Student: The target is a histidine kinase phosphotransfer (Hpt) domain from Desulfoluna: MDLKAIGEDLGLEESEFLEIVELFLETAEADITRLKQAIDGHDMQTLTEAAHSLKGSAGNLGFTEIYRLSKEIETAAREHTLDSLGPVLDSIETLKGDIQDALNAKTA

The starting design is a 77-residue minibinder: SLRKRRRIIRRYRIQYLRIALLFYHNRDPRRPIVEAIAGDEADDEEVRDAVEAMIMAEIREVIMAMAEIAIAEAEED

Here is the predicted structure of the unmutated complex.
Amino acid sequence: MDLKAIGEDLGLEESEFLEIVELFLETAEADITRLKQAIDGHDMQTLTEAAHSLKGSAGNLGFTEIYRLSKEIETAAREHTLDSLGPVLDSIETLKGDIQDALNAKTA
Amino acid sequence: SLRKRRRIIRRYRIQYLRIALLFYHNRDPRRPIVEAIAGDEADDEEVRDAVEAMIMAEIREVIMAMAEIAIAEAEED
């Protein structure tokens, strides 16, 4: 994950962008927890809302793959097609982990 | 100077992004606004996304106006 390049596309210095990334990771962790709980409980409304939140957050920061995967979850929730969301959520968690690792490497 | 102007603009871009993160994360303040604008169509995905984008565009305009005021104040000194 190249946080410097992503921040530059937003017109920010790397250190400025890292502050926003820290906030994103906090809100994304909360949204992912809501996604997991909603899938377990077959709660389509919460699933749609958590996916929409993560989609909006990721899209504004230029985390394009998280945006795309979150949109996929939101669509699936509206269509009541939950059977294949496990791998999608796993991919989101992996990508969030990559962002967290990149942040840790810049702030160690 | 252009460096000072750019630094001020970046500071306000950061504030915009913080607001965007909170806006999308917090359904409670967001939903009444979207419903007031979209009415019966607030549950339509395309309409909701478009209305939310419009709200954020208005917020961005306000924030960029504040950045210009801050630039003008900095140039008076």

How does it sit?

Tutor: All structures and binding outcomes here are computed, not measured. The binder's first helix lies along the target, with I14 and L17 against target I20, and L21 among target L23, F24, S57 and L61. Its third helix meets target H52, K55, E74 and R78.

Student: Starting with that leucine, does L21F weaken binding?

Tutor: Yes, predicted binding falls sharply, and no reliable bound arrangement emerges. The rigid ring may be too bulky for this site.

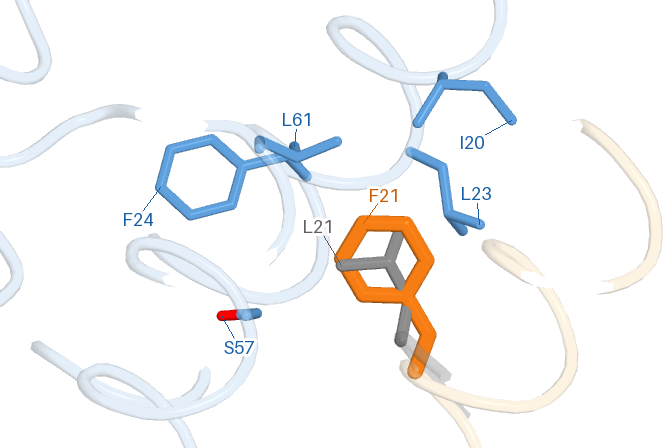
L21F, with the old side chain gray, the new one orange, and target I20, L23, F24, S57 and L61 blue. Each close-up shows one of several predicted models, with close polar atoms joined by dashes; some don't hold up in repeat predictions, and the text doesn't count them.

Student: Binder R13, in the first helix, hydrogen-bonds to the backbone of target G11. Does R13Y push affinity up or down?

Tutor: Neither direction, the prediction suggests. Tyrosine rests against target L12, perhaps compensating for the lost hydrogen bond. The working design keeps R13.

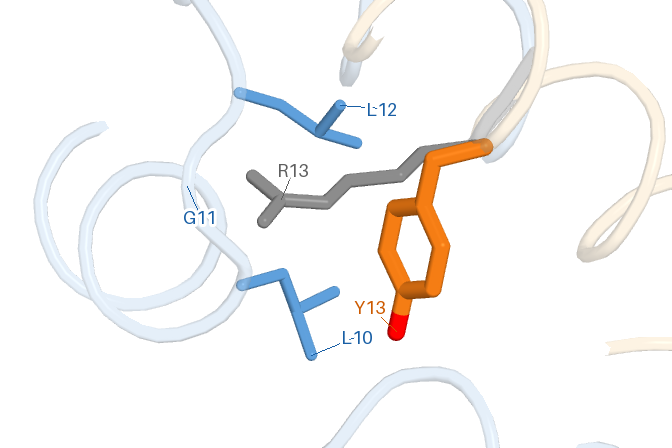
R13Y beside target L10, G11 and L12.

Student: In the binder's second helix, R31 has no lasting contact. In its third, R48 hydrogen-bonds to target H52 and pairs with E74, near positive K55 and R78. Is R31S/R48E a stronger binder?

Tutor: No, it is expected to bind about as well. S31 stays unengaged. E48 forms a salt bridge with target R78 but sits near negative E74, while binder E45 trades its bridge to target R78 for one to K71. These shifts may cancel, and neither change is kept.

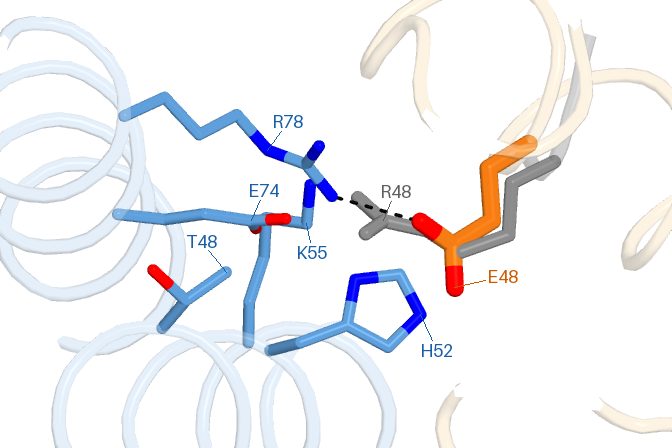
R48E among target H52, K55, E74 and R78.

Student: Binder E52, also in the third helix, touches and hydrogen-bonds to target H52. Does E52R weaken binding?

Tutor: Yes, predicted binding is far weaker. There is no dependable pose to inspect, but arginine cannot accept a hydrogen bond as glutamate does, which may matter here.

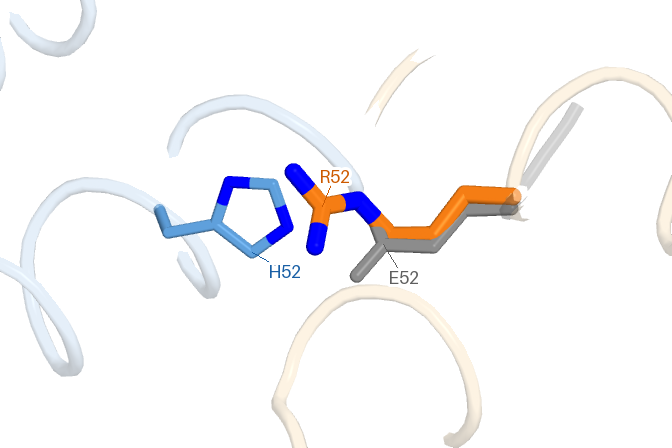
E52R overlaid on the earlier design's pose, beside target H52.

Student: Binder I14 touches target L12, E16 and I20, and binder L21 occupies that largely hydrophobic patch. Does I14R/L21I move affinity up or down?

Tutor: Up, by prediction, and both changes enter the working design. R14 forms a salt bridge with target E16, while I21 keeps leucine's partners and adds target T27. Charge pairing, a better aliphatic fit, or both could be responsible.

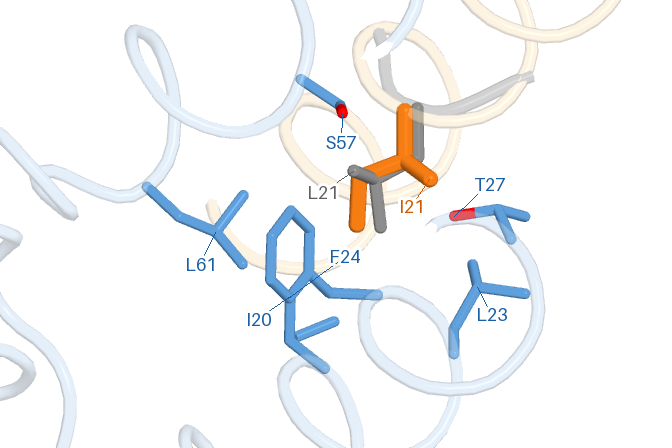
L21I among target L23, F24, T27, S57 and L61.

Student: Binder A20, in the first helix, touches target N60, and binder E45, in the third, pairs with target R78. Is A20M/E45P a stronger binder?

Tutor: Yes, it is modelled as stronger, and both changes stay. M20 reaches target S57 and L61 as well as N60, though binder I21 leaves S57. P45 touches target R78 without a salt bridge. Methionine's longer reach plausibly helps, but its effect cannot be separated from proline's.

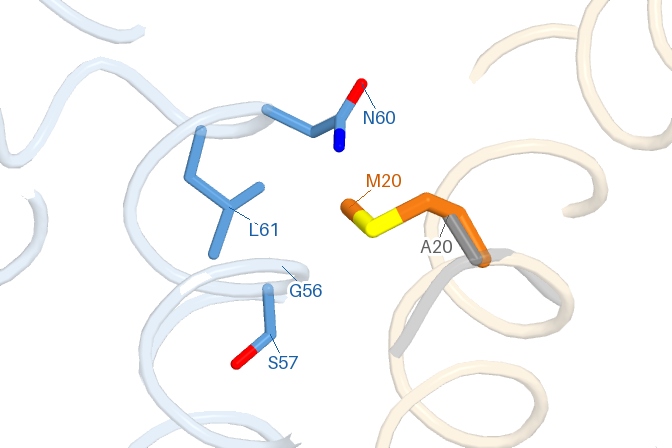
A20M beside target G56, S57, N60 and L61.

Student: The third helix's D49 forms a salt bridge with target K55, close to negative E74. Does D49H weaken binding?

Tutor: Yes, the prediction says so. Histidine hydrogen-bonds to target H52 and E74, but the bridge disappears, as does binder R48's packing against H52. The new bonds apparently do not repay those losses, so D49 stays.

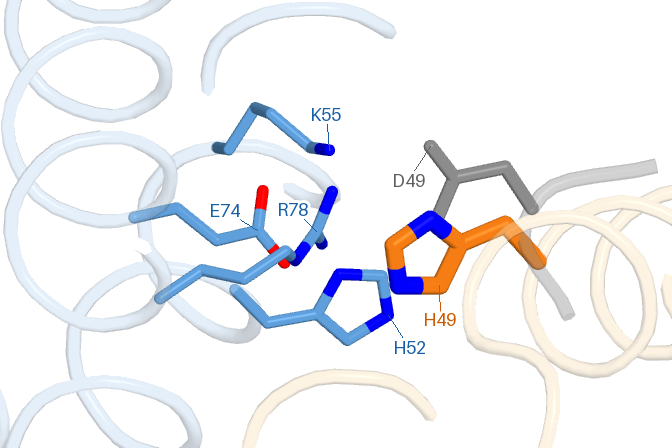
D49H among target H52, K55, E74 and R78.

Student: Binder R48 now pairs with target E49 and E74 and contacts H52, still near K55 and R78. Which way does R48E alone push affinity?

Tutor: Up, as computed, and it joins the working design. E48 still touches target H52 and turns repulsion from R78 into a salt bridge, despite nearby E74. Binder R10 also gains a bridge to target E13. The earlier mutant may have differed because binder E45 competed for R78, though it also carried R31S and lacked the other adopted changes.

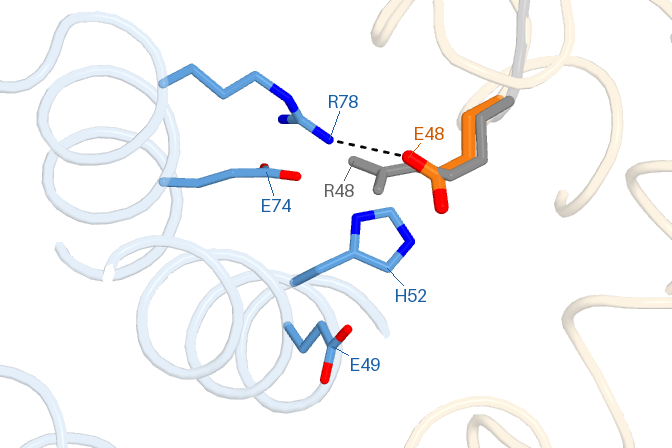
R48E among target E49, H52, E74 and R78.

Student: Binder R13 bonds to target G11, while the second helix's R30 only grazes target H52 and S53. Is R13A/R30K a stronger binder?

Tutor: No, it is predicted to be weaker and is dropped. A13 merely brushes target L12, K30 grazes target H52, and binder M20 loses target S57. Losing the hydrogen bond seems insufficient explanation, since tyrosine was tolerated. Alanine's small size or R30K may be to blame.

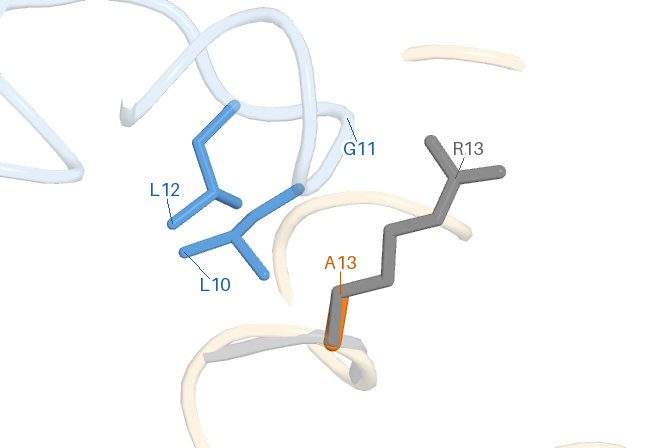
R13A beside target L10, G11 and L12.

Student: The first helix's R18 pairs with target E19 and touches I20 and L23, and binder D49 pairs with target K55. Does R18K/D49F weaken binding?

Tutor: Yes, modelled binding weakens, so neither is kept. K18 preserves arginine's partners, but F49 finds no stable contact, and binder R10 loses its bridge to target E13. The missing aspartate is the likelier cause.

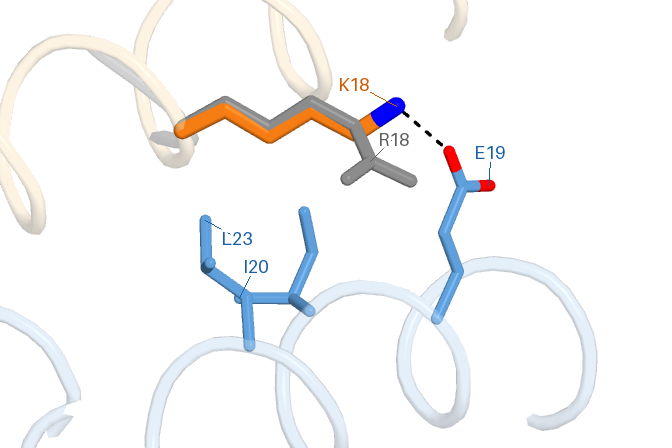
R18K beside target E19, I20 and L23.

Student: Binder P45 rests against target R78, and binder D49 holds its salt bridge. Does P45Q/D49N send affinity up or down?

Tutor: Far down, in the prediction, so the working design stands. Q45 still touches target R78, but N49 hardly engages target H52 or K55. Binder R27 loses target E49, and binder E48 loses target H52. Asparagine resembles aspartate without the charge, suggesting that charge matters, although removing proline could contribute.

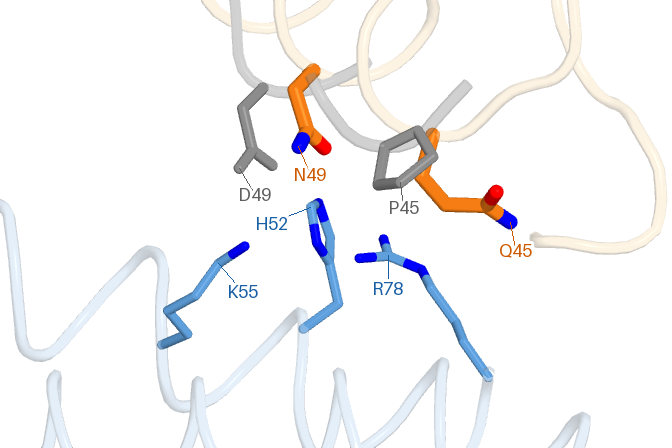
P45Q/D49N near target H52, K55 and R78.

Student: Binder R14 touches target L12 and pairs with E16 and E19. Along the same helix, Y24 lies on target G56 and makes a backbone hydrogen bond with S53. Is R14F/Y24P a stronger binder?

Tutor: No, it is expected to be much weaker and is set aside. F14 touches target E19 and I20, and P24 meets target S53, G56 and S57. The hydrogen bond and the salt bridges from binder positions 14 and 18 vanish. Those losses could explain it, and proline may also strain the helix.

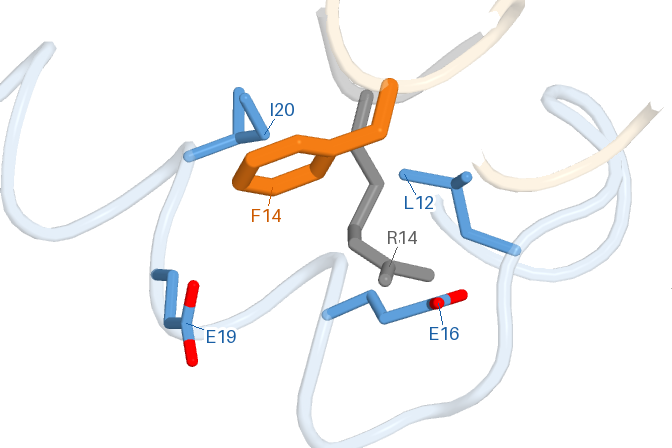
R14F among target L12, E16, E19 and I20.

Student: Binder I21 nestles among target L23, F24, T27 and L61, and binder D49 pairs with target K55. Does I21H/D49G weaken binding?

Tutor: Yes, predicted binding drops steeply, with no trustworthy pose, and neither change stays. Polar histidine probably suits the hydrophobic patch poorly, while glycine removes a charge and may loosen the helix.

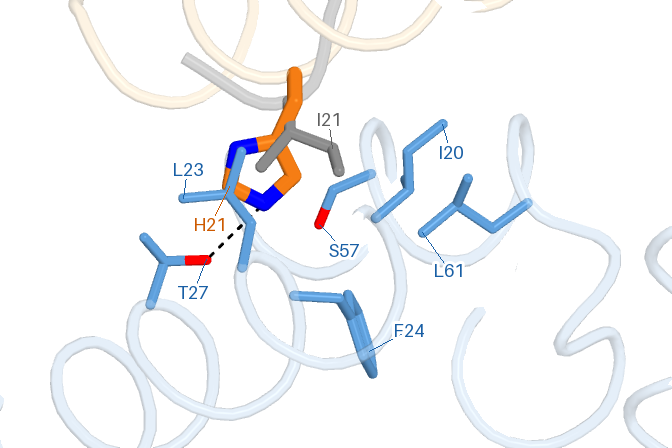
I21H among target L23, F24, T27 and L61.

Student: Back at binder R13 and its bond to target G11, does R13K raise or lower affinity?

Tutor: Neither, as modelled, so R13 remains. Lysine only skims target L10, G11 and L12, again suggesting the hydrogen bond is dispensable.

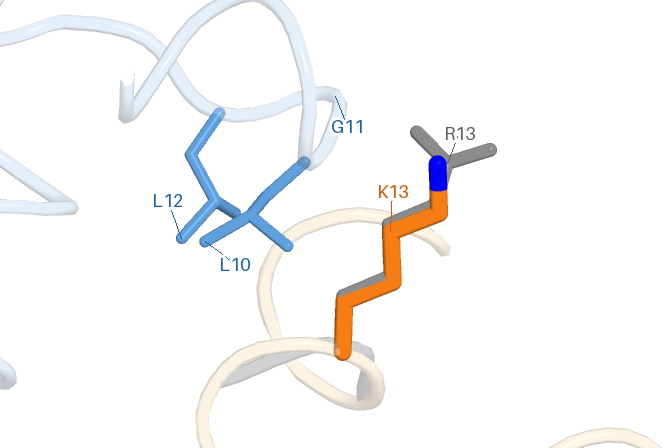
R13K beside target L10, G11 and L12.

Student: The first helix's H25 touches target T27 and hydrogen-bonds to D31, while binder R30 grazes target H52 and S53. Is H25T/R30H a stronger binder?

Tutor: No, this mutant is computed to be weaker and is not kept. T25 retains target T27 but loses D31, perhaps being too short, and H30 makes no lasting contact. Binder M20 and L22 also lose target S57 and L23, respectively.

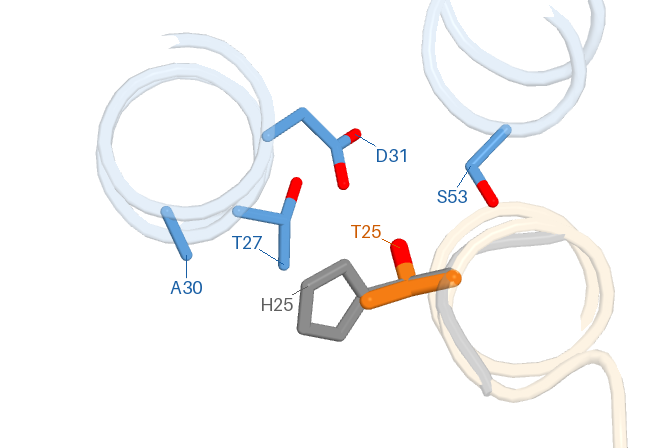
H25T near target T27, A30, D31 and S53.

Student: Binder R27, in a loop, forms a salt bridge with target E49, as binder D49 does with target K55. Does R27K/D49A weaken binding?

Tutor: Yes, predicted binding weakens, and the working design is unchanged. K27 preserves its bridge while A49 has no steady partner, pointing again to the lost aspartate.

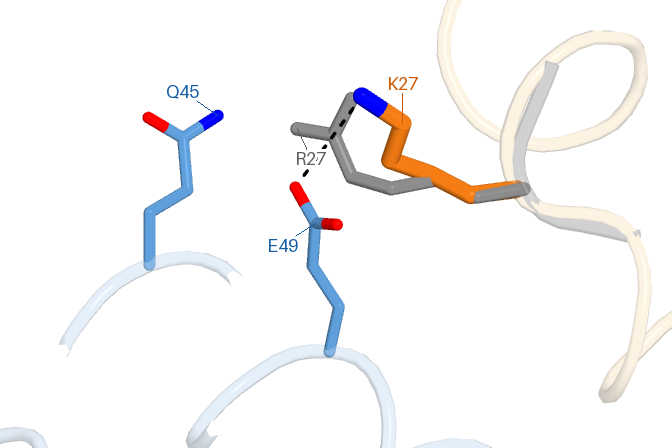
R27K beside target Q45 and E49.

Student: Which design comes out best?

Tutor: The one carrying I14R/A20M/L21I/E45P/R48E, predicted to bind far better than the start, with a confidently modelled interface: SLRKRRRIIRRYRRQYLRIMILFYHNRDPRRPIVEAIAGDEADDPEVEDAVEAMIMAEIREVIMAMAEIAIAEAEED

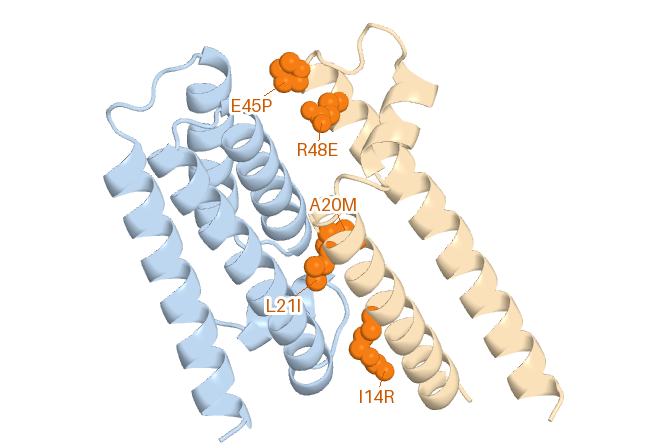
The final complex, with the target pale blue, the binder pale orange and the changed side chains as orange spheres.

Student: So what does this target want from a binder?

Tutor: The predictions favor a first helix with a nonpolar center: L17, M20 and I21 against the surface formed by target I20, L23, F24 and L61. Beside it, they favor positive side chains at binder positions 10, 14 and 18, facing target E13, E16 and E19. Further along, binder Y24 and H25 supply hydrogen bonds, and binder R27 pairs with target E49. Binder position 13 tolerates arginine, lysine or tyrosine.

On the third helix, alongside P45, they favor acidic E48, D49 and E52, facing target R78, K55 and H52, respectively. Every mutant replacing D49 fares worse, though only D49H isolates that position.

They argue against phenylalanine at binder position 21 and arginine at 52. Less certainly, because the changes came in pairs, they also disfavor histidine at 21, phenylalanine at 14, proline at 24, and short side chains at 13 and 25.